Computed sequence changes in a nanobody against a DinB-like domain-containing protein

The target was a DinB-like domain-containing protein from the Terrabacteria group, and the binder was a nanobody, with residues numbered sequentially along each chain as shown.

Target sequence: MNVLDVMKYGHLTLLEKLGGLPESAWEVKGVVGSWSVKDLVAHLASFEQVLVELLGSFLDPSQPTPTLELFHSRPDFNDTQVAARREMAPSDVLSEYERWHTRALELAARLPPDVFRQHGTLPWYGMDYDLEDFIVYTYYGHKREHGAQIALFKKRHAQEKTG

Starting binder sequence, the first reference: QVQLQESGGGLVQPGGSLRLSCAASGRSVRLYDMSWFRQAPGKEREFVAVARGIGIGTFYADSVQGRFTVSRDDAKNTVYLQMNSLKPEDTAVYYCAIKHFTSPADEYQYWGQGTQVTVSS

Folding the sequences together gives this model.
Amino acid sequence: MNVLDVMKYGHLTLLEKLGGLPESAWEVKGVVGSWSVKDLVAHLASFEQVLVELLGSFLDPSQPTPTLELFHSRPDFNDTQVAARREMAPSDVLSEYERWHTRALELAARLPPDVFRQHGTLPWYGMDYDLEDFIVYTYYGHKREHGAQIALFKKRHAQEKTG
Amino acid sequence: QVQLQESGGGLVQPGGSLRLSCAASGRSVRLYDMSWFRQAPGKEREFVAVARGIGIGTFYADSVQGRFTVSRDDAKNTVYLQMNSLKPEDTAVYYCAIKHFTSPADEYQYWGQGTQVTVSS
Repeated sequence: MNVLDVMKYGHLTLLEKLGGLPESAWEVKGVVGSWSVKDLVAHLASFEQVLVELLGSFLDPSQPTPTLELFHSRPDFNDTQVAARREMAPSDVLSEYERWHTRALELAARLPPDVFRQHGTLPWYGMDYDLEDFIVYTYYGHKREHGAQIALFKKRHAQEKTG
Repeated sequence: QVQLQESGGGLVQPGGSLRLSCAASGRSVRLYDMSWFRQAPGKEREFVAVARGIGIGTFYADSVQGRFTVSRDDAKNTVYLQMNSLKPEDTAVYYCAIKHFTSPADEYQYWGQGTQVTVSS
């Protein structure tokens, strides 16, 4: 299974879990810690933005990577990125996530396939790891984990509404 | 399923040093932020330091910056806190805690039992 398929499957899994969730339920807190579904998608949008910048830097090392720099320099990156999107409507947060995801796929398709399997190209991630490993664990696995959390929330929320 | 075991606490005079260790078992912690918290009697638990997962870096509370050093050895599934120039106000139970680096700050999933550090003449 190639990197593009992994990126697509992670995305489709997330969308499947979001399916059928009314917009008002997106704002209910407590899905993971204090986060709502909207916060989880905002968090994932920020990670997609990091991936866009990372892939762009592989194509052109002179490209700015401001979100990736914050990712490395801020211990509160996750909560800061969620807070930055707090005033957005759920549909706007989802649209932003989808735009970054689409851009990440476009950039990944432009990289030579063997670049994804070169070890040590992400020294901060580990010298024995490659870009494919990073995408599999930090994007595919990440979206599956948050998707499962959303599914549990949907079950709890449906029970509360019918009870 | 992760278990955390702290060690290295004890009694030390002001200006002294201690090194705390926290060994994790049950899974690799490479992708986890490994943090130290402390709680003095009658006070809220407070953040001390973090060695972020995937090698991103370390960060410290202002009160310990320049005196404490956090480090990790992922091959041993262990995080360390080197505490130098200790002061009486550093007296607390020190806890190791981990969360996945993709999680919110209030979702530390696993906590150790704590180790006592006492700074007293």

Everything below was computed, not measured: the complexes are predicted structures, and the effect of each sequence change was inferred from how a structure prediction model scored the interface.

The first variant carried G55E on the binder, in CDR2; its predicted affinity was probably decreased relative to the reference, though the call was not a firm one. Gly55 had only grazed the target's Trp124, and Glu55 did no more. Elsewhere, the binder's Asp106 gained packing against the target's Gly33. A likely reason for the weaker prediction is that the replacement placed a negative charge beside an aromatic residue without finding it a polar partner. The starting binder remained the reference.

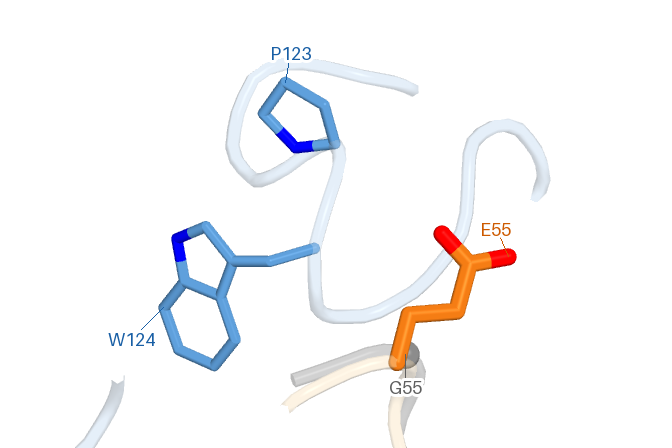
Close-up of G55E, with the old side chain in gray, the new one in orange, and the target's Pro123 and Trp124 in blue. Here and below, any dashes link polar atoms that lie close in one sampled model; a bond that most other predictions lack is treated as absent in the text.

The next variant combined K99R and S103G, both in CDR3. Against this target, the pair was predicted to be favorable, a plain improvement. Lys99 had made no steady contact, and Arg99 only brushed the target's Pro75. At position 103, the hydrogen bond to the target's Asn78 came from the binder's backbone, so it survived the loss of the serine side chain. Nearby, the backbone of Thr102 gained a hydrogen bond to His146, while Glu107 lost its side-chain bond to the backbone of Gly33. The extra flexibility of glycine may have helped the loop settle, but the two replacements were not tested separately, so neither can be credited alone. This double variant became the reference.

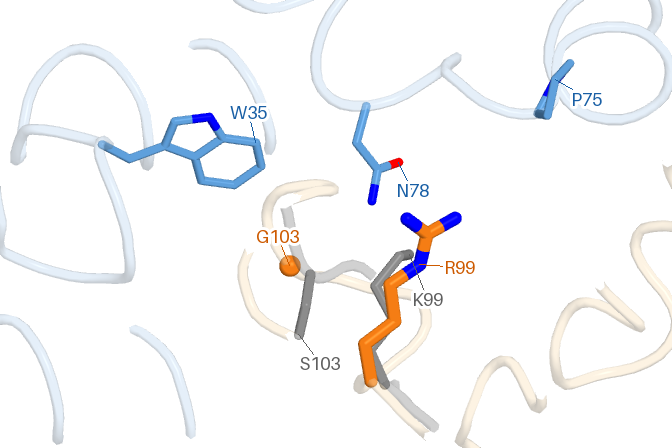
Close-up of S103G and K99R, with the target's Trp35, Pro75 and Asn78 drawn.

For the binder in complex with the target, the F59Q variant was predicted to be a strongly affinity-reducing change. Phe59 sits in CDR2, and in the reference it packed on the target's Ser73 and Pro75. Gln59 kept the contact with Pro75 but lost the one with Ser73, and the new hydrogen bond between Arg52 and the backbone of Pro75 did not make up for it in the prediction. The probable reason is that a polar amide is a poor substitute for an aromatic ring against a proline. The reference was unchanged.

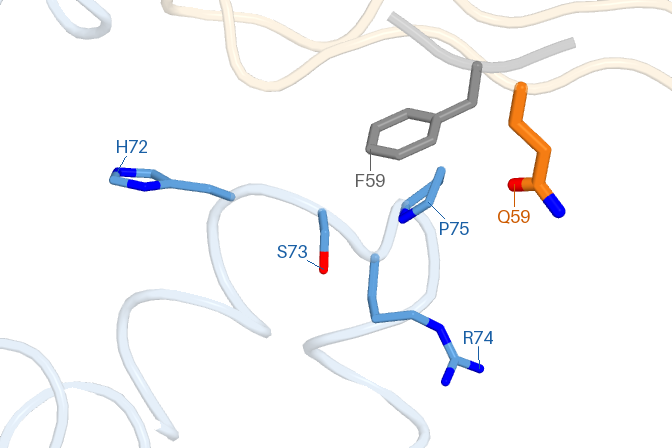
Close-up of F59Q, with the target's His72, Ser73, Arg74 and Pro75 drawn.

The next variant paired I54G with F59M, both in CDR2; predicted affinity was much decreased relative to the reference. Ile54 had packed on the target's Phe71 and Tyr125, whereas Gly54 merely grazed Tyr125. Met59, by contrast, kept the contacts with Ser73 and Pro75 and added Arg74. The binder's Phe101 also lost its packing on the target's Phe47. The missing side chain at position 54 is a plausible cause, but this pair alone cannot show how much each replacement contributed. The reference stayed in place.

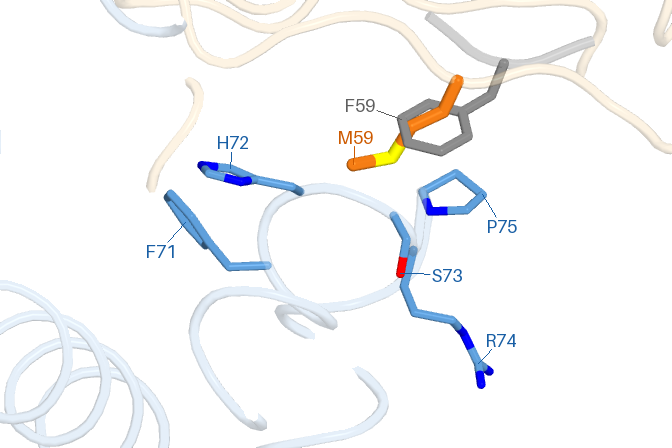
Close-up of F59M, with the target's Phe71, His72, Ser73, Arg74 and Pro75 drawn.

V29I, in CDR1, was predicted to have no clear effect on binding to the target. Neither Val29 nor Ile29 made a steady contact with it. In the new model Glu107 packed on Val32 and bonded to the backbone of Gly33, yet the ranking hardly moved. The simplest inference is that one small hydrophobic side chain replaced another away from the interface. The variant was not carried forward.

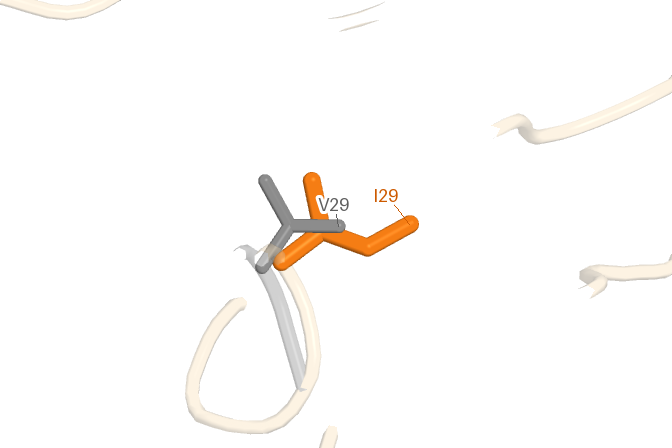
Close-up of V29I, with no target residue close enough to be drawn.

For the binder in complex with the target, the I54G variant, now without any change at position 59, was modelled as a strongly affinity-reducing change. Ile54 had packed on Phe71 and Tyr125; Gly54 only skimmed Trp124 and Tyr125. Phe101 again lost its packing on Phe47, and a new bond from Glu107 to the backbone of Gly33 did not rescue the prediction. Glycine has no side chain with which to cover these aromatic residues, which probably explains the drop. This single replacement was enough for a large predicted loss, so the earlier pair says little about methionine at position 59. The reference did not change.

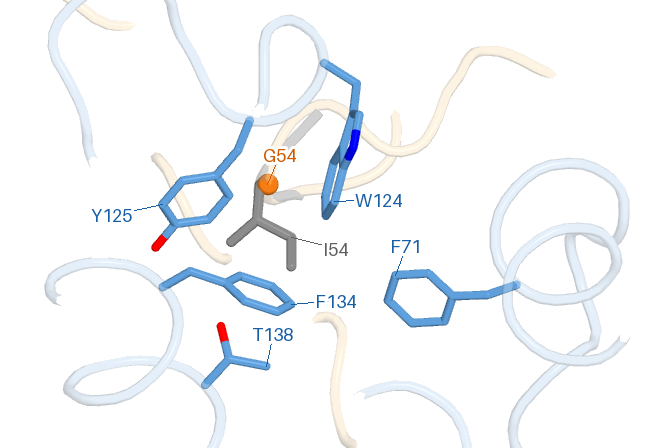
Close-up of I54G, with the target's Phe71, Trp124, Tyr125, Phe134 and Thr138 drawn.

The following variant carried F101W in CDR3; affinity was predicted to be much decreased relative to the reference. Phe101 had packed on the target's Phe47 and Thr138, with its backbone bonded to Asn78. Trp101 kept all of this and added packing on Phe71. A count of contacts would therefore have pointed the wrong way. One possible reason is that the larger indole fitted this already occupied site only at a cost that the contacts do not reveal. The reference was kept.

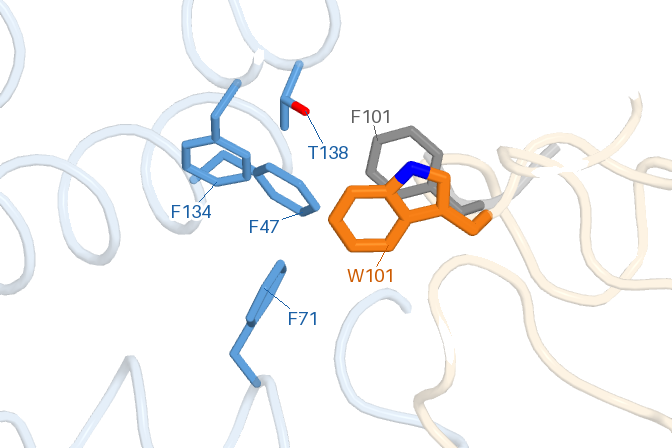
Close-up of F101W, with the target's Phe47, Phe71, Phe134 and Thr138 drawn.

D106S, in CDR3, was predicted to be favorable for binding the target, again a plain improvement. Asp106 had no steady contact in the reference. Ser106 formed hydrogen bonds to the target's Asp79 through both its backbone and its side chain, and neighboring Glu107 gained bonds to Ser34. A reasonable inference is that the replacement removed a negative charge close to the negatively charged Asp79 and put a neutral hydroxyl there instead. This variant became the reference, now carrying K99R, S103G and D106S.

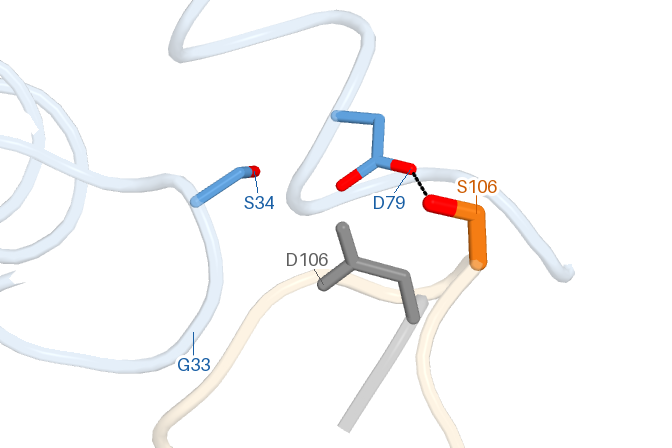
Close-up of D106S, with the target's Gly33, Ser34 and Asp79 drawn.

For the binder in complex with the target, the variant combining L31I in CDR1 with F59I in CDR2 was predicted to be strongly affinity-reducing. Leu31 had packed on the target's Tyr125, while Ile31 only grazed Glu145. Ile59 held on to Ser73 and Pro75 and added His72. The larger disturbance was at Arg30, which lost its hydrogen bonds to Tyr129 and to the backbone of Tyr125, along with its packing on Tyr129. Losing these polar and aromatic contacts may account for the result, but the two replacements were never separated. The reference was retained.

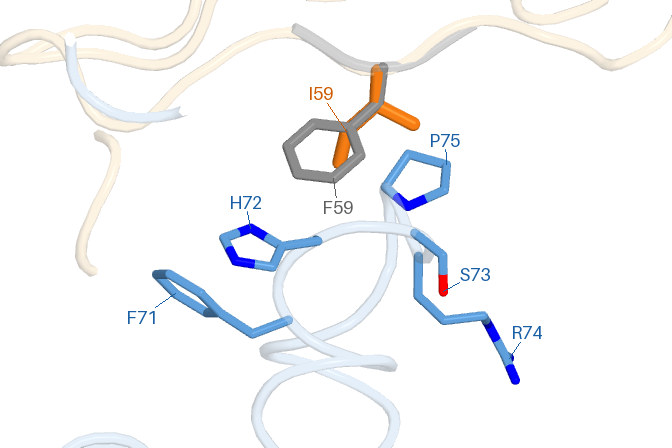
Close-up of F59I, with the old binder laid onto the new pose and the target's Phe71, His72, Ser73, Arg74 and Pro75 drawn.

Next came G103Y in CDR3, and predicted affinity was decreased relative to the reference, by a plain margin. Tyr103 kept the backbone hydrogen bond to Asn78 and packed on the target's Val32, a contact glycine could not make. At the same time, neighboring Thr102 lost both its hydrogen bond to Glu145 and its packing there. The bulky side chain may have displaced its neighbor, at greater cost than the new packing repaid. The reference still had Gly103.

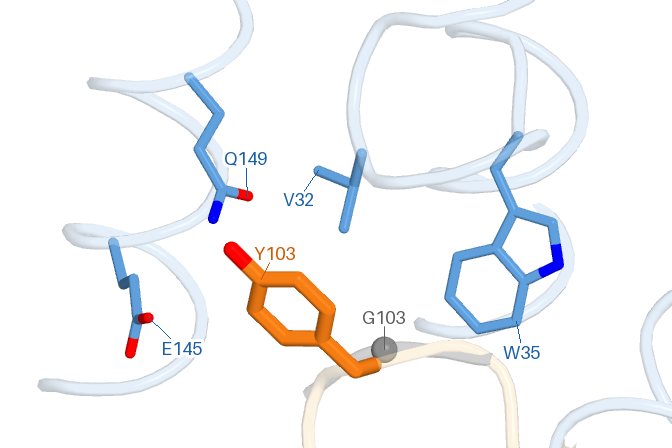
Close-up of G103Y, with the target's Val32, Trp35, Glu145 and Gln149 drawn.

I54G was then tried again, on the newer reference, and was predicted to be strongly unfavorable for binding the target. In this model Ile54 packed on Phe71, Tyr125, Phe134 and Thr138, and Gly54 retained only a slight touch on Tyr125. Arg30 lost its bond to the backbone of Tyr125, and Arg52 its bond to the backbone of Phe71. As before, the likely reason is the loss of a hydrophobic side chain from a largely aromatic surface. The reference was unaltered.

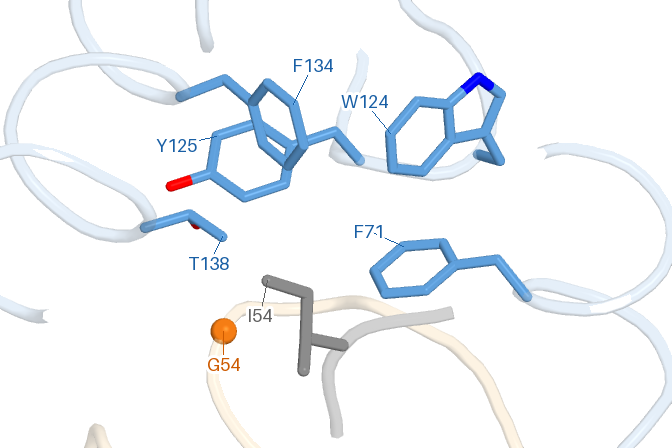
Close-up of I54G on the later reference, with the target's Phe71, Trp124, Tyr125, Phe134 and Thr138 drawn.

For the binder in complex with the target, the H100P variant, in CDR3, was predicted to be an affinity-enhancing change of plain size. Both His100 and Pro100 only just reached the target's Glu145, so direct contact does not explain the gain. Other contacts moved in both directions: Ile56 gained packing on Phe71, Phe59 on Arg74, and the backbone of Thr102 a bond to His43, while Arg30 lost its bond to Tyr129 and Leu31 its packing on Tyr125. Proline restricts the backbone, which might hold the loop in a suitable shape, though this is only a guess. This variant became the reference.

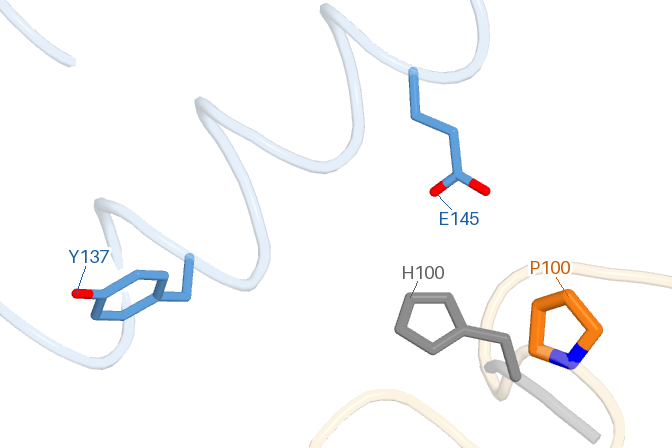
Close-up of H100P, with the target's Tyr137 and Glu145 drawn.

The next variant carried I54L in CDR2; affinity was predicted to be decreased relative to the reference, clearly but not drastically. Ile54 packed on Tyr125, and Leu54 did the same while adding Thr138. Arg30, however, lost its bond to the backbone of Tyr125, and Pro104 its packing on Val32. Leucine is as large and as greasy as isoleucine but branches differently, so shape may matter here; the contacts at position 54 do not themselves explain the loss. Ile54 stayed in the reference.

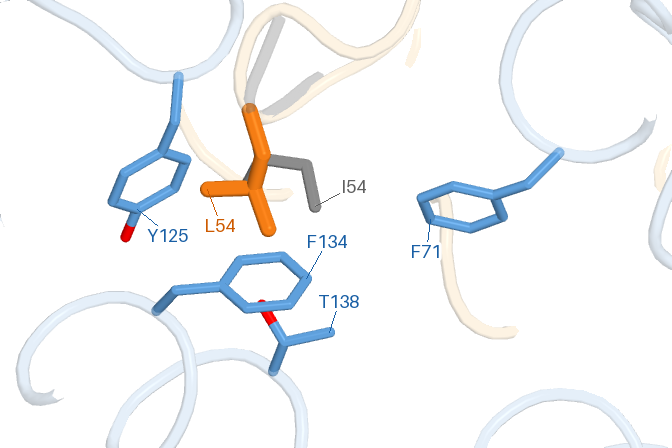
Close-up of I54L, with the target's Phe71, Tyr125, Phe134 and Thr138 drawn.

P104Y, in CDR3, was predicted to be strongly unfavorable for binding the target. Pro104 had packed on Val32 and Trp35. Tyr104 stayed against Trp35, exchanged Val32 for Gly33, and gained a hydrogen bond to Ser34. Thr102 lost its bond to Glu145, and the backbone of Ile56 its bond to His72. The new polar contact was evidently not enough in the prediction, perhaps because tyrosine is much bulkier than the compact proline. The reference was not replaced.

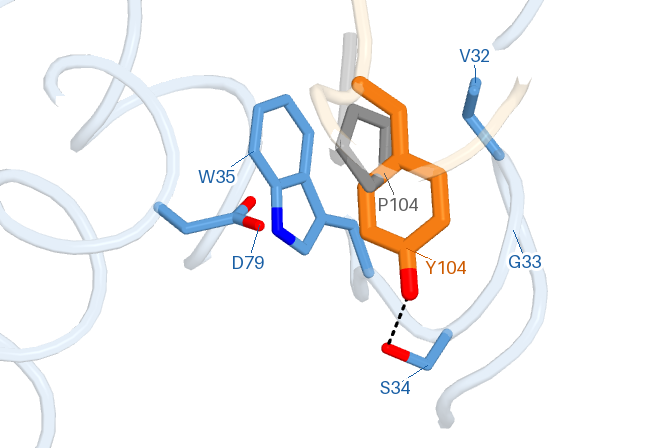
Close-up of P104Y, with the target's Val32, Gly33, Ser34, Trp35 and Asp79 drawn.

For the binder in complex with the target, the P104L variant was likewise predicted to be a strongly affinity-reducing change. The model did not settle on a reliable placement for this complex, so there are no new contacts to interpret. What was at stake was the packing of Pro104 on Val32 and Trp35. Leucine is hydrophobic too, which suggests that greasiness alone does not meet the need at this position. Pro104 remained in the reference.

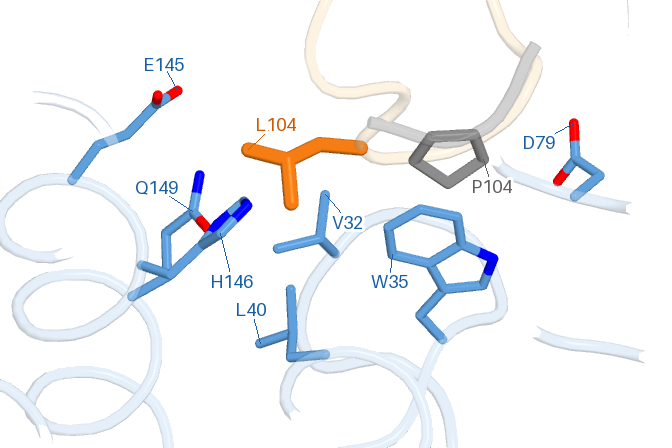
Close-up of P104L, with the variant laid onto the earlier design's pose and the target's Val32, Trp35, Leu40, Asp79, Glu145, His146 and Gln149 drawn.

Another variant joined F101Q to G103Y, both in CDR3; affinity was predicted to be much decreased relative to the reference. Gln101 kept its backbone bond to Asn78 but lost the packing of Phe101 on Phe47 and Thr138. Tyr103 kept its own backbone bond to Asn78, packed on Val32 and Glu145, and formed hydrogen bonds to Glu145 and Gln149. Those additions did not offset the damage, plausibly because a polar side chain had replaced an aromatic one at position 101. The shares of the two replacements remain unresolved. The reference was left as it was.

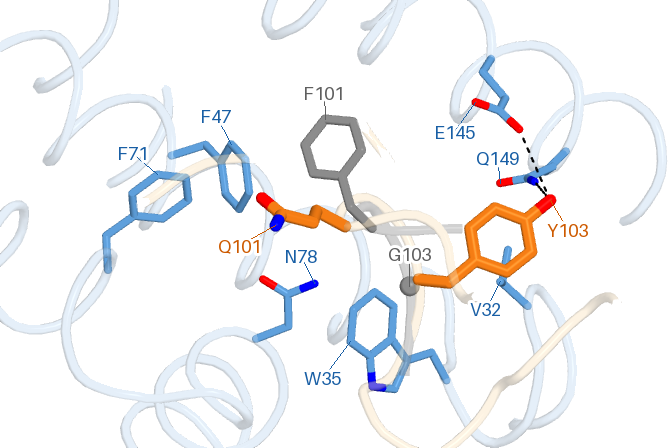
Close-up of G103Y and F101Q, with the target's Val32, Trp35, Phe47, Phe71, Asn78, Glu145 and Gln149 drawn.

I56G, in CDR2, was predicted to be unfavorable for binding the target, by a plain margin. Ile56 had packed on Phe71, with its backbone bonded to His72; Gly56 only grazed His72. Arg30 regained a bond to Tyr129 and Leu31 packed on Tyr125, without reversing the verdict. The loss of hydrophobic cover over Phe71 is the likeliest reason. The reference again stood.

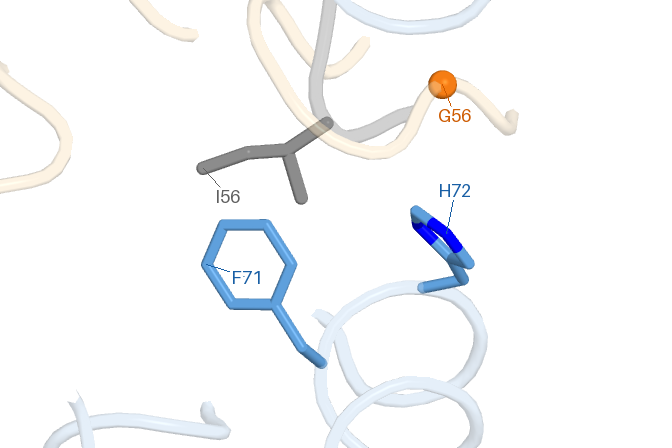
Close-up of I56G, with the target's Phe71 and His72 drawn.

The best design overall was therefore the reference set by H100P, which carries K99R, S103G, D106S and H100P. It was predicted to bind far better than the starting binder, and its modelled interface was confident.

Final binder sequence: QVQLQESGGGLVQPGGSLRLSCAASGRSVRLYDMSWFRQAPGKEREFVAVARGIGIGTFYADSVQGRFTVSRDDAKNTVYLQMNSLKPEDTAVYYCAIRPFTGPASEYQYWGQGTQVTVSS

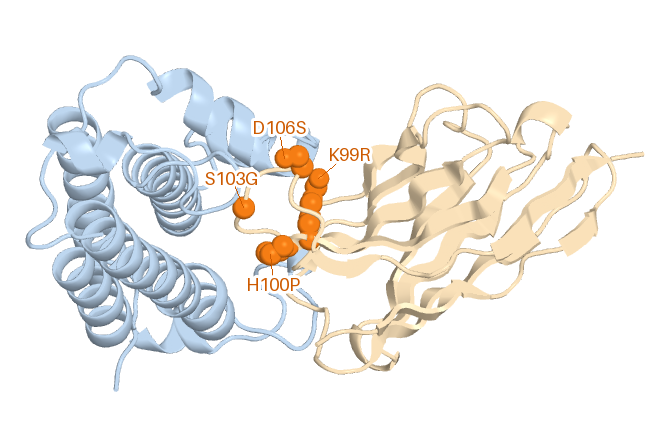
The whole final complex, with the target in pale blue, the binder in pale orange, and the side chains that differ from the start as orange spheres.

Taken together, the predictions favor a binder that covers this target's aromatic and hydrophobic patches with well-fitted side chains. In CDR2, position 54 favors isoleucine near Phe71 and Tyr125: glycine was predicted to be far worse and leucine worse. Position 56 favors a hydrophobic residue over Phe71 rather than glycine. Position 59 favors phenylalanine near Ser73 and Pro75; glutamine was strongly disfavored, while methionine and isoleucine were tried only alongside other changes and remain open.

In CDR3, position 101 favors phenylalanine against Phe47 and Thr138. Tryptophan was strongly disfavored despite an added contact, and glutamine failed only in a pair. Position 104 favors proline against Val32 and Trp35, over both tyrosine and leucine. Position 103 works through its backbone, and there glycine was favored over tyrosine; its advantage over serine is less certain, because it arrived together with K99R. Near Asp79, serine at position 106 was favored over a negatively charged aspartate, although the final model no longer shows its bonds to Asp79 as steady. Proline at position 100 was favored for reasons the contacts leave unclear.

The predictions advise against stripping side chains from the hydrophobic contacts, putting polar groups in their place, or adding bulk where the fit is already close. They also warn against judging a replacement by its new contacts alone, since several variants gained contacts and were still predicted to bind less well.